Reading mutations in a nanobody against an IS110 family transposase

Target, an IS110 family transposase from Actinomycetes (possibly a single domain of it): MGQVIIGMDPHKRSATIEIINDREKIFAQGRFDTDHAGYQTMLKLGRQHKDRIWAVEGCIGIGKHIAQRLVADGEIVVDVPAKLSARARVFDTGQGRKTDPVDAHHVAVAALCSKGCGRLPSTM

Starting nanobody: QVQLQESGGGLVQSGGSLRLSCAASRNIDSFNQLGWYRQAPGNQRELVASIINRGLKFYVDSVKGRFTISRDIAENTVYLQMNSLNPEDTAVYYCKGTIIEGLTISEYWGKGTQVTVSS

Folding the sequences together gives this model.
Amino acid sequence: MGQVIIGMDPHKRSATIEIINDREKIFAQGRFDTDHAGYQTMLKLGRQHKDRIWAVEGCIGIGKHIAQRLVADGEIVVDVPAKLSARARVFDTGQGRKTDPVDAHHVAVAALCSKGCGRLPSTM
Amino acid sequence: QVQLQESGGGLVQSGGSLRLSCAASRNIDSFNQLGWYRQAPGNQRELVASIINRGLKFYVDSVKGRFTISRDIAENTVYLQMNSLNPEDTAVYYCKGTIIEGLTISEYWGKGTQVTVSS
Repeated sequence: MGQVIIGMDPHKRSATIEIINDREKIFAQGRFDTDHAGYQTMLKLGRQHKDRIWAVEGCIGIGKHIAQRLVADGEIVVDVPAKLSARARVFDTGQGRKTDPVDAHHVAVAALCSKGCGRLPSTM
Repeated sequence: QVQLQESGGGLVQSGGSLRLSCAASRNIDSFNQLGWYRQAPGNQRELVASIINRGLKFYVDSVKGRFTISRDIAENTVYLQMNSLNPEDTAVYYCKGTIIEGLTISEYWGKGTQVTVSS
């Protein structure tokens, strides 16, 4: 019913996603290959939520191609710089090391908090 | 209030060039997406080009290599440079801006500018 953020942590041949609301309730999570079938599966999962935003880590880098595919398919995409998601990871866990499921969560949280959620300071 | 105002449309011969401008009333760095759409008579409005988060550019296949989207932060303006125009590019061109703050999505459209390419 409500709005969701779909956090995406892309890798070379796969991506991990997590779908959360503004209270960080998790509606879905998973890791998918970024071939045609895997992308279509991620798109279908996201489209179960009428009001959605895709938060993709590194749209200028490793996330570029999947972000472009999402835009081509009419999806709303925001870039989450790795620096910002790393801060969310350290703030939430106390660790600086990246792990797959936790990384997609921190990408989603970073996007959710970009303008004043109070959990994560604004980046310079 | 966010306002977008297009300019630079007009009539041009096939093979010619035009540059569209979209002036924003708000700092264009505040937009998560900025882009150009077009609508030919009898068709749905379609995405032509966009800039996502200040860096990632997207072009529909029919304009790749011919059109270039850019922005000028000091002038608070987004541009679409259109080269090698053909009659199939004839449409009303719209500027669109999207501001995303947490889960809030705000979309803004300009009023459009007509581009007509004669053979």

The site combines a helical surface of the target (K64, A67, Q68, V71, A72), strand residues (V4, I5, I53, I76 through D79), a further helical patch (A111, L112) and loops (Q3, D22, C59, I60, P81, S114, K115). The binder's CDR2 faces the first of these surfaces and the region around D79, while CDR3 reaches toward I5, I53, I76 and L112. Residues are numbered sequentially along each chain, not by an antibody scheme.

All structures and outcomes here are computed, and none has been measured. Each variant is made from the working design, meaning the best so far, and compared with it.

1. Q: Binder S50 in CDR2 only grazes target V71. What does S50R do? A: Predicted affinity decreases, and the starting sequence remains the working design. The variant cannot be placed reliably on the target, so its contacts are unknown. A long, charged arginine may be hard to accommodate where a small serine sits next to a nonpolar valine.

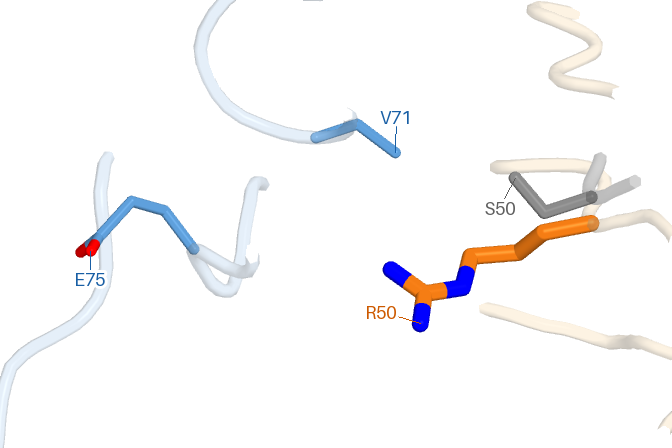
S50R beside target V71 and E75, with the old side chain in gray, the new one in orange and target residues in blue. The close-ups each come from a single predicted structure, whose polar contacts are dashed; a bond that most other predictions lack is treated as absent in the text.

2. Q: Binder I105 in CDR3 rests against target I53 and I76. How does I105D fare? A: Computed binding goes down sharply, and I105 stays. No dependable model of the complex emerges. The likely problem is that aspartate removes a hydrophobic contact and puts a charge against isoleucines, which cannot compensate it for the water it would lose.

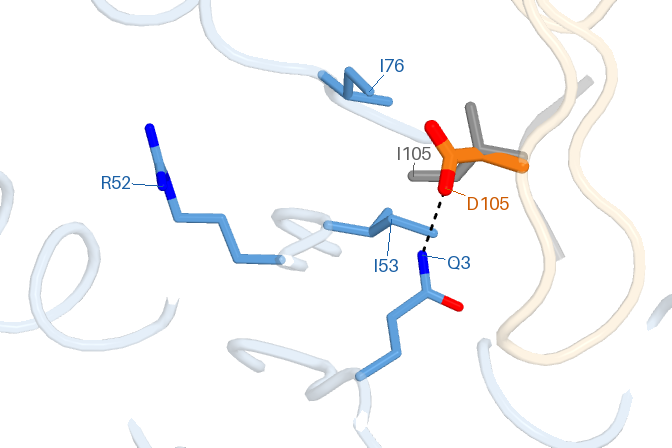
I105D with target Q3, R52, I53 and I76.

3. Q: Binder F58 in CDR2 lies on target V71 and A72. What follows from F58Y? A: The variant is predicted to bind more tightly and becomes the working design. Tyrosine touches the same residues, so the contacts do not explain the gain. Its hydroxyl might suit a partly exposed position while the ring preserves the packing.

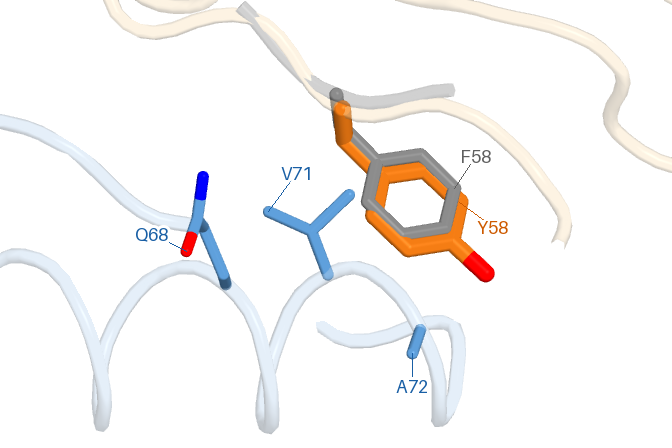
F58Y with target Q68, V71 and A72.

4. Q: Binder S30 in CDR1 has no consistent contact with the target. Does S30D change anything? A: The mutation is predicted to be neutral and is not kept. Aspartate finds no lasting partner either, and its charge probably stays in solvent.

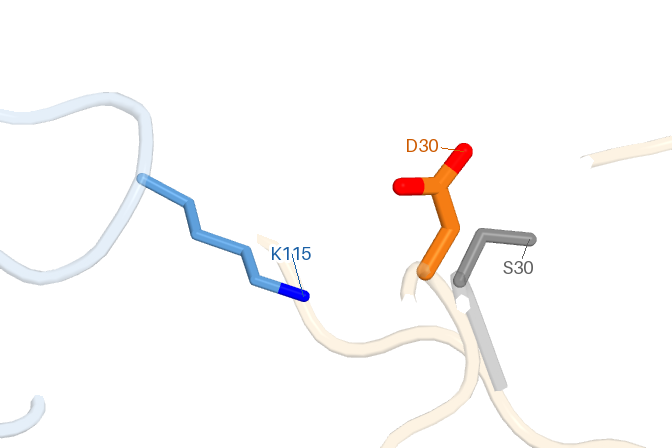
S30D with target K115.

5. Q: Binder T104 in CDR3 brushes target Q3. What is the effect of T104A? A: Predicted affinity is essentially unchanged, and the working design keeps threonine. Alanine makes the same faint contact, which suggests that the threonine's hydroxyl and extra methyl add little to the interface.

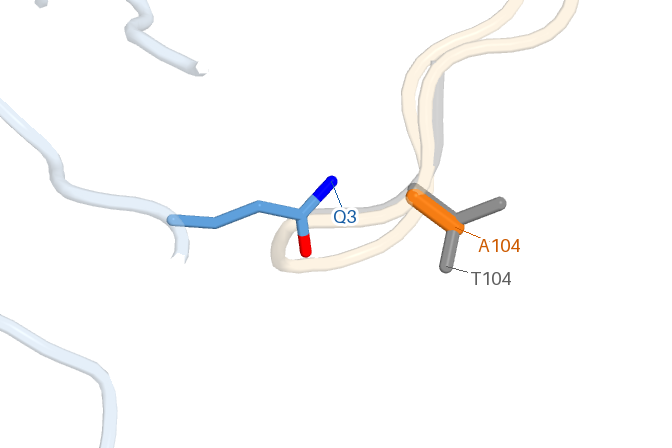
T104A with target Q3.

6. Q: Binder I52 in CDR2 sits against target V71 and V77. How does I52L compare? A: Predicted affinity increases greatly, and L52 joins Y58 in the working design. Leucine keeps the contact with V77 but not with V71, so added contacts cannot account for the result. Both side chains are hydrophobic and equal in size, but leucine branches farther from the backbone, which may let the loop settle more comfortably.

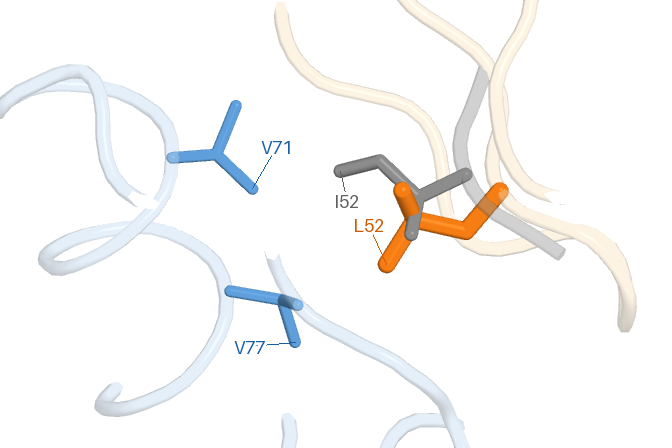
I52L with target V71 and V77.

7. Q: Binder G55 in CDR2 makes only glancing contact with target I60. What happens with G55I? A: The mutation is predicted to be strongly deleterious, so glycine stays. Isoleucine does pack against I60, but binder R54 loses target D79 and P81, and binder L56 loses target A67. Glycine probably permits a backbone shape or close approach that a bulky, branched residue disrupts, at a cost to its neighbours.

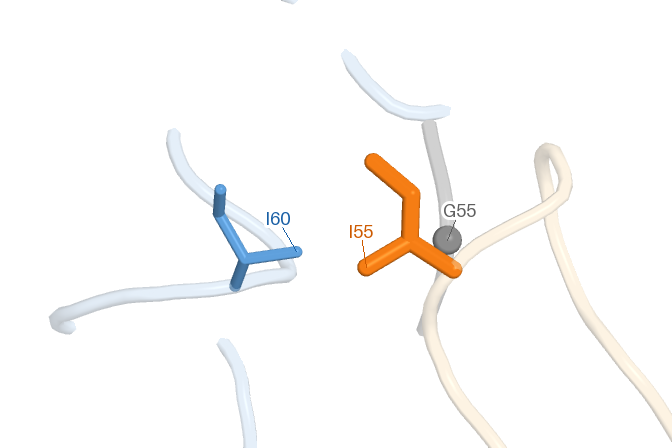
G55I with target I60.

8. Q: Binder L56 in CDR2 nestles among target C59, K64, A67 and Q68. What does L56V do? A: Computed binding falls steeply, and the variant is dropped. Valine touches C59, I60 and Q68 but no longer reaches K64 or A67. Binder R54 picks up target I60, while binder L52 loses target V77. The shorter side chain seems to fill this hollow poorly, and the loop may shift in response.

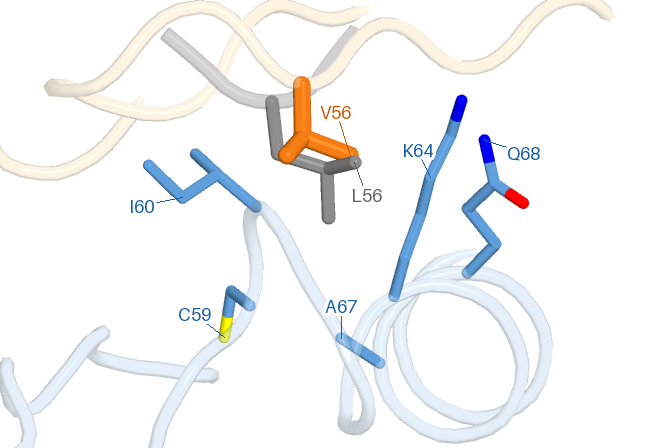
L56V with target C59, I60, K64, A67 and Q68.

9. Q: Binder I100 in CDR3 contacts target I53 and I76 in the working design. How does I100V fare? A: It is predicted to be beneficial, and V100 is carried forward with L52 and Y58. Valine lies against target V78 instead. This may be a more comfortable seat on the strand surface, though the contacts alone do not show why it is preferred.

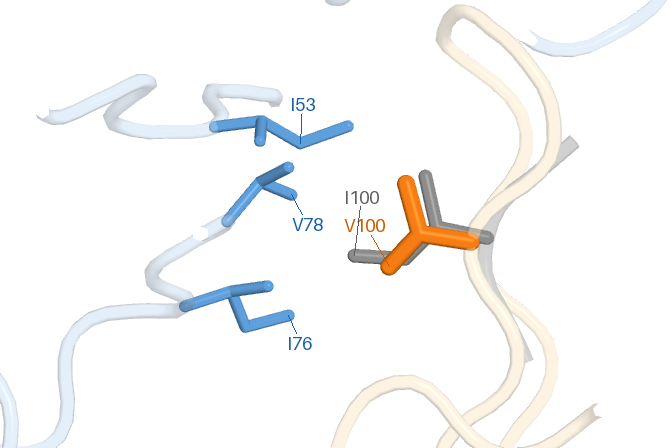
I100V with target I53, I76 and V78.

10. Q: Binder L34 in CDR1 makes no sustained contact with the target. What comes of L34M? A: Computed binding stays about level, and leucine is retained. Methionine also stays clear of the target, so a similar nonpolar side chain here presumably leaves the interface undisturbed.

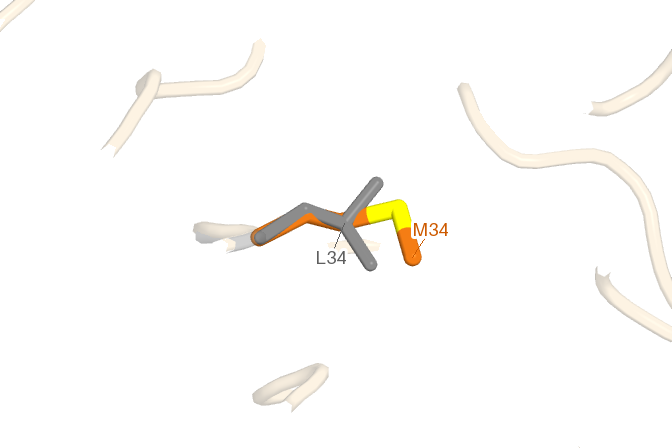
L34M, with no target residue near enough to be drawn.

11. Q: Binder L56 packs against target C59, K64, A67 and Q68. How does L56N compare? A: The variant is predicted to bind much more weakly and is set aside. Asparagine hydrogen bonds to the backbone of C59 but gives up leucine's packing. Elsewhere, binder N32 loses its hydrogen bond to the target V77 backbone, binder K57 loses its backbone hydrogen bond to target Q68, and binder R54 leaves target P81. A polar bond apparently cannot replace the nonpolar fit that steadies this loop.

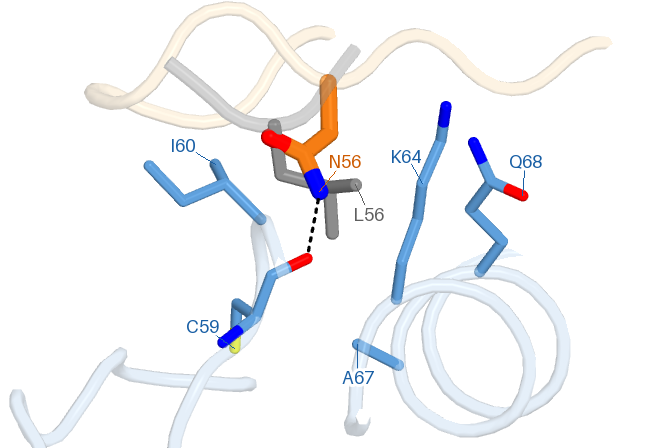
L56N with target C59, I60, K64, A67 and Q68.

12. Q: Binder V100 leans on target V78. What is the effect of V100R? A: The mutation is predicted to be neutral, and valine stays. Arginine packs against target I53 and V78 and hydrogen bonds to S114 and the backbone of A111, while its own backbone bonds to K115. Binder L103, however, loses target V4. That loss and the cost of fixing a flexible, charged side chain in place may offset the new bonds.

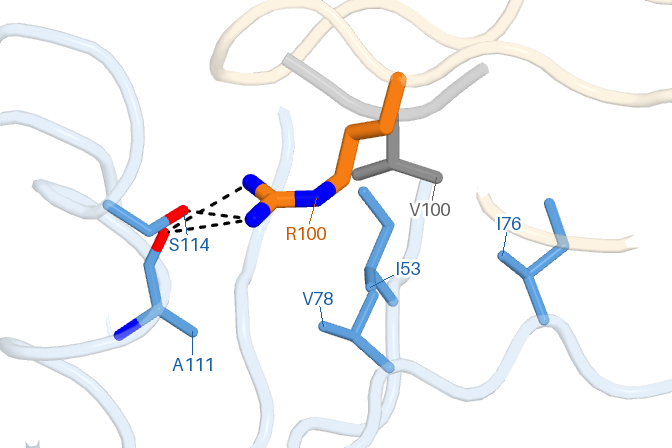
V100R with target I53, I76, V78, A111 and S114.

13. Q: Binder R54 in CDR2 lies against target D79 and P81. What follows from R54Y? A: Predicted affinity decreases, so arginine is kept. Tyrosine packs against target C59, V78 and D79 and hydrogen bonds to the V77 backbone, but the P81 contact disappears and binder L56 loses C59. The ring may intrude on L56, and removing a positive charge near acidic D79 could also cost something.

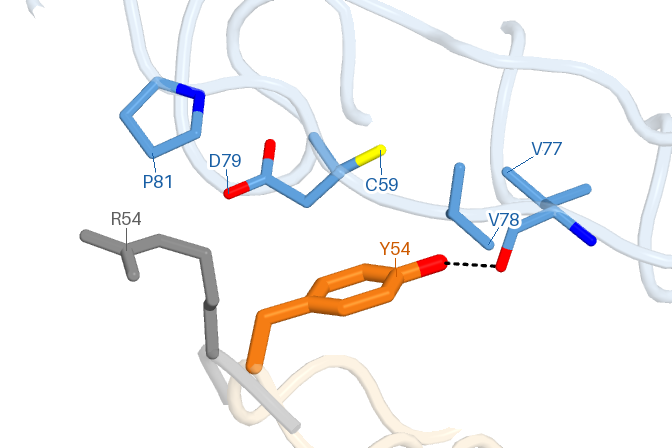
R54Y with target C59, V77, V78, D79 and P81.

14. Q: Binder L103 in CDR3 is surrounded by target Q3, V4, I5, D22 and L112, and its backbone hydrogen bonds to Q3. What does L103Q do? A: Computed binding goes down, and L103 remains. Glutamine still touches Q3, I5, D22 and L112 and bonds to the D22 backbone, but the V4 contact and the hydrogen bond to Q3 are gone. An amide is probably a poorer match than leucine for a pocket lined partly with aliphatic side chains.

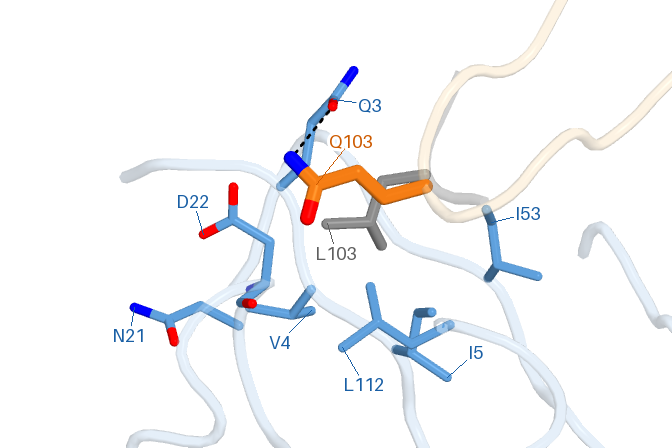
L103Q with target Q3, V4, I5, N21, D22, I53 and L112.

15. Q: Binder L56 occupies the space between target C59, K64, A67 and Q68. What happens with L56R? A: The mutation is predicted to be highly deleterious and is not adopted. The binder's position becomes too uncertain to assign contacts. Arginine may be too long and would bring a positive charge near K64. Together with valine and asparagine, it suggests that this spot needs both leucine's reach and its nonpolar character.

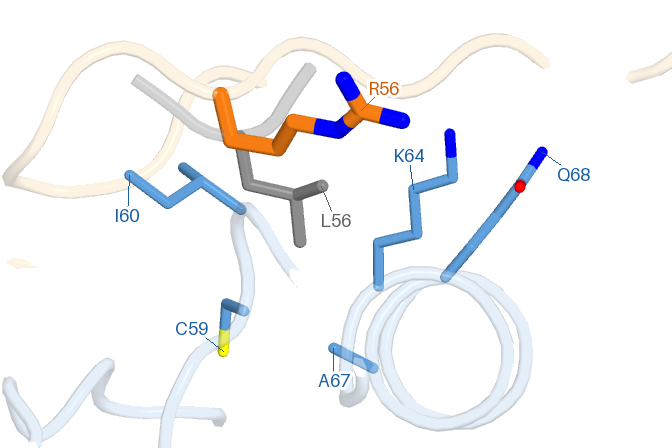
L56R with target C59, I60, K64, A67 and Q68.

16. Q: Binder L52 rests on target V77. How does L52R fare? A: Predicted affinity drops markedly, and the working design keeps leucine. The variant yields no trustworthy binding arrangement. Since isoleucine and leucine both pack against valine here, a larger, charged side chain is probably ill suited to this hydrophobic spot.

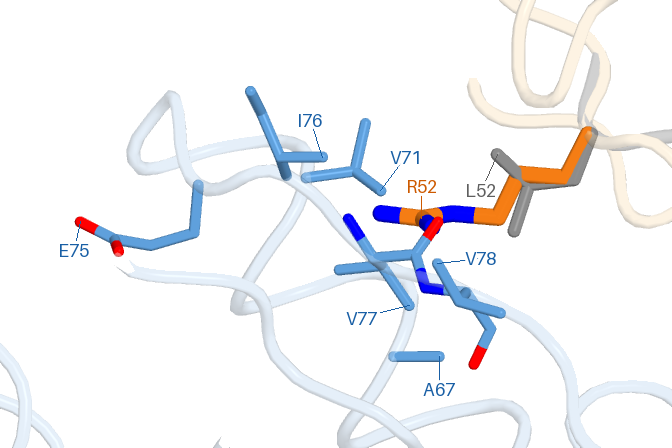
L52R, overlaid on the earlier design's pose, with target A67, V71, E75, I76, V77 and V78.

17. Q: Binder Y58 covers target V71 and A72. What is the effect of Y58F, with L52 and V100 now present? A: The variant is predicted to bind more weakly, so tyrosine stays. Phenylalanine touches the same residues, while binder N32 gains target V78 and binder V100 gains target I53. These contacts do not explain the decline, but it agrees with variant 3: the hydroxyl is favored in both backgrounds.

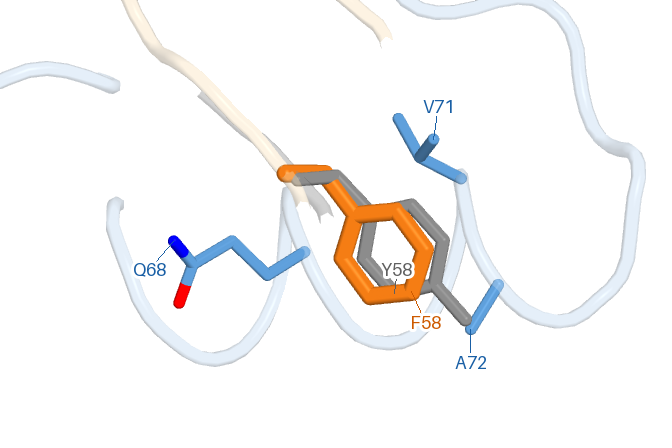
Y58F with target Q68, V71 and A72.

The best design overall carries I52L, F58Y and I100V. It is predicted to bind far more tightly than the starting nanobody, and its interface is modelled with confidence.

Final sequence: QVQLQESGGGLVQSGGSLRLSCAASRNIDSFNQLGWYRQAPGNQRELVASILNRGLKYYVDSVKGRFTISRDIAENTVYLQMNSLNPEDTAVYYCKGTIVEGLTISEYWGKGTQVTVSS

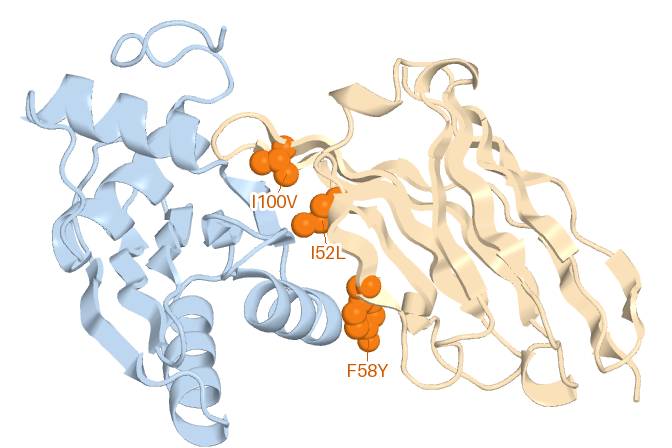
The final complex, with the target in pale blue, the binder in pale orange and the side chains that differ from the start as orange spheres.

Against this target, the predictions favor well-fitted hydrophobic side chains in both CDR2 and CDR3. In binder CDR2, they favor leucine at 52 on target V77, leucine at 56 among target C59, K64, A67 and Q68, and tyrosine at 58 over target V71 and A72. Glycine is preferred at binder 55, and arginine at binder 54 beside target D79 and P81.

In binder CDR3, they favor leucine at 103 in the pocket around target V4, I5 and L112, and isoleucine at 105 on target I53 and I76. Valine at binder 100 suits target V78, with arginine doing about as well. The final model also has binder N32 bonded to the target V77 backbone, the binder K57 backbone bonded to target Q68, and binder E101 against target K115, though none of these positions is varied. Binder positions 30, 34 and 104 are indifferent to the mutations tried.

The predictions argue against arginine at binder 50, 52 or 56, aspartate at 105, bulk at 55, tyrosine at 54, a shorter side chain at 56, and polar amides at 56 or 103. A new contact or hydrogen bond is no assurance of better predicted binding, especially when neighbouring residues lose their hold on the target.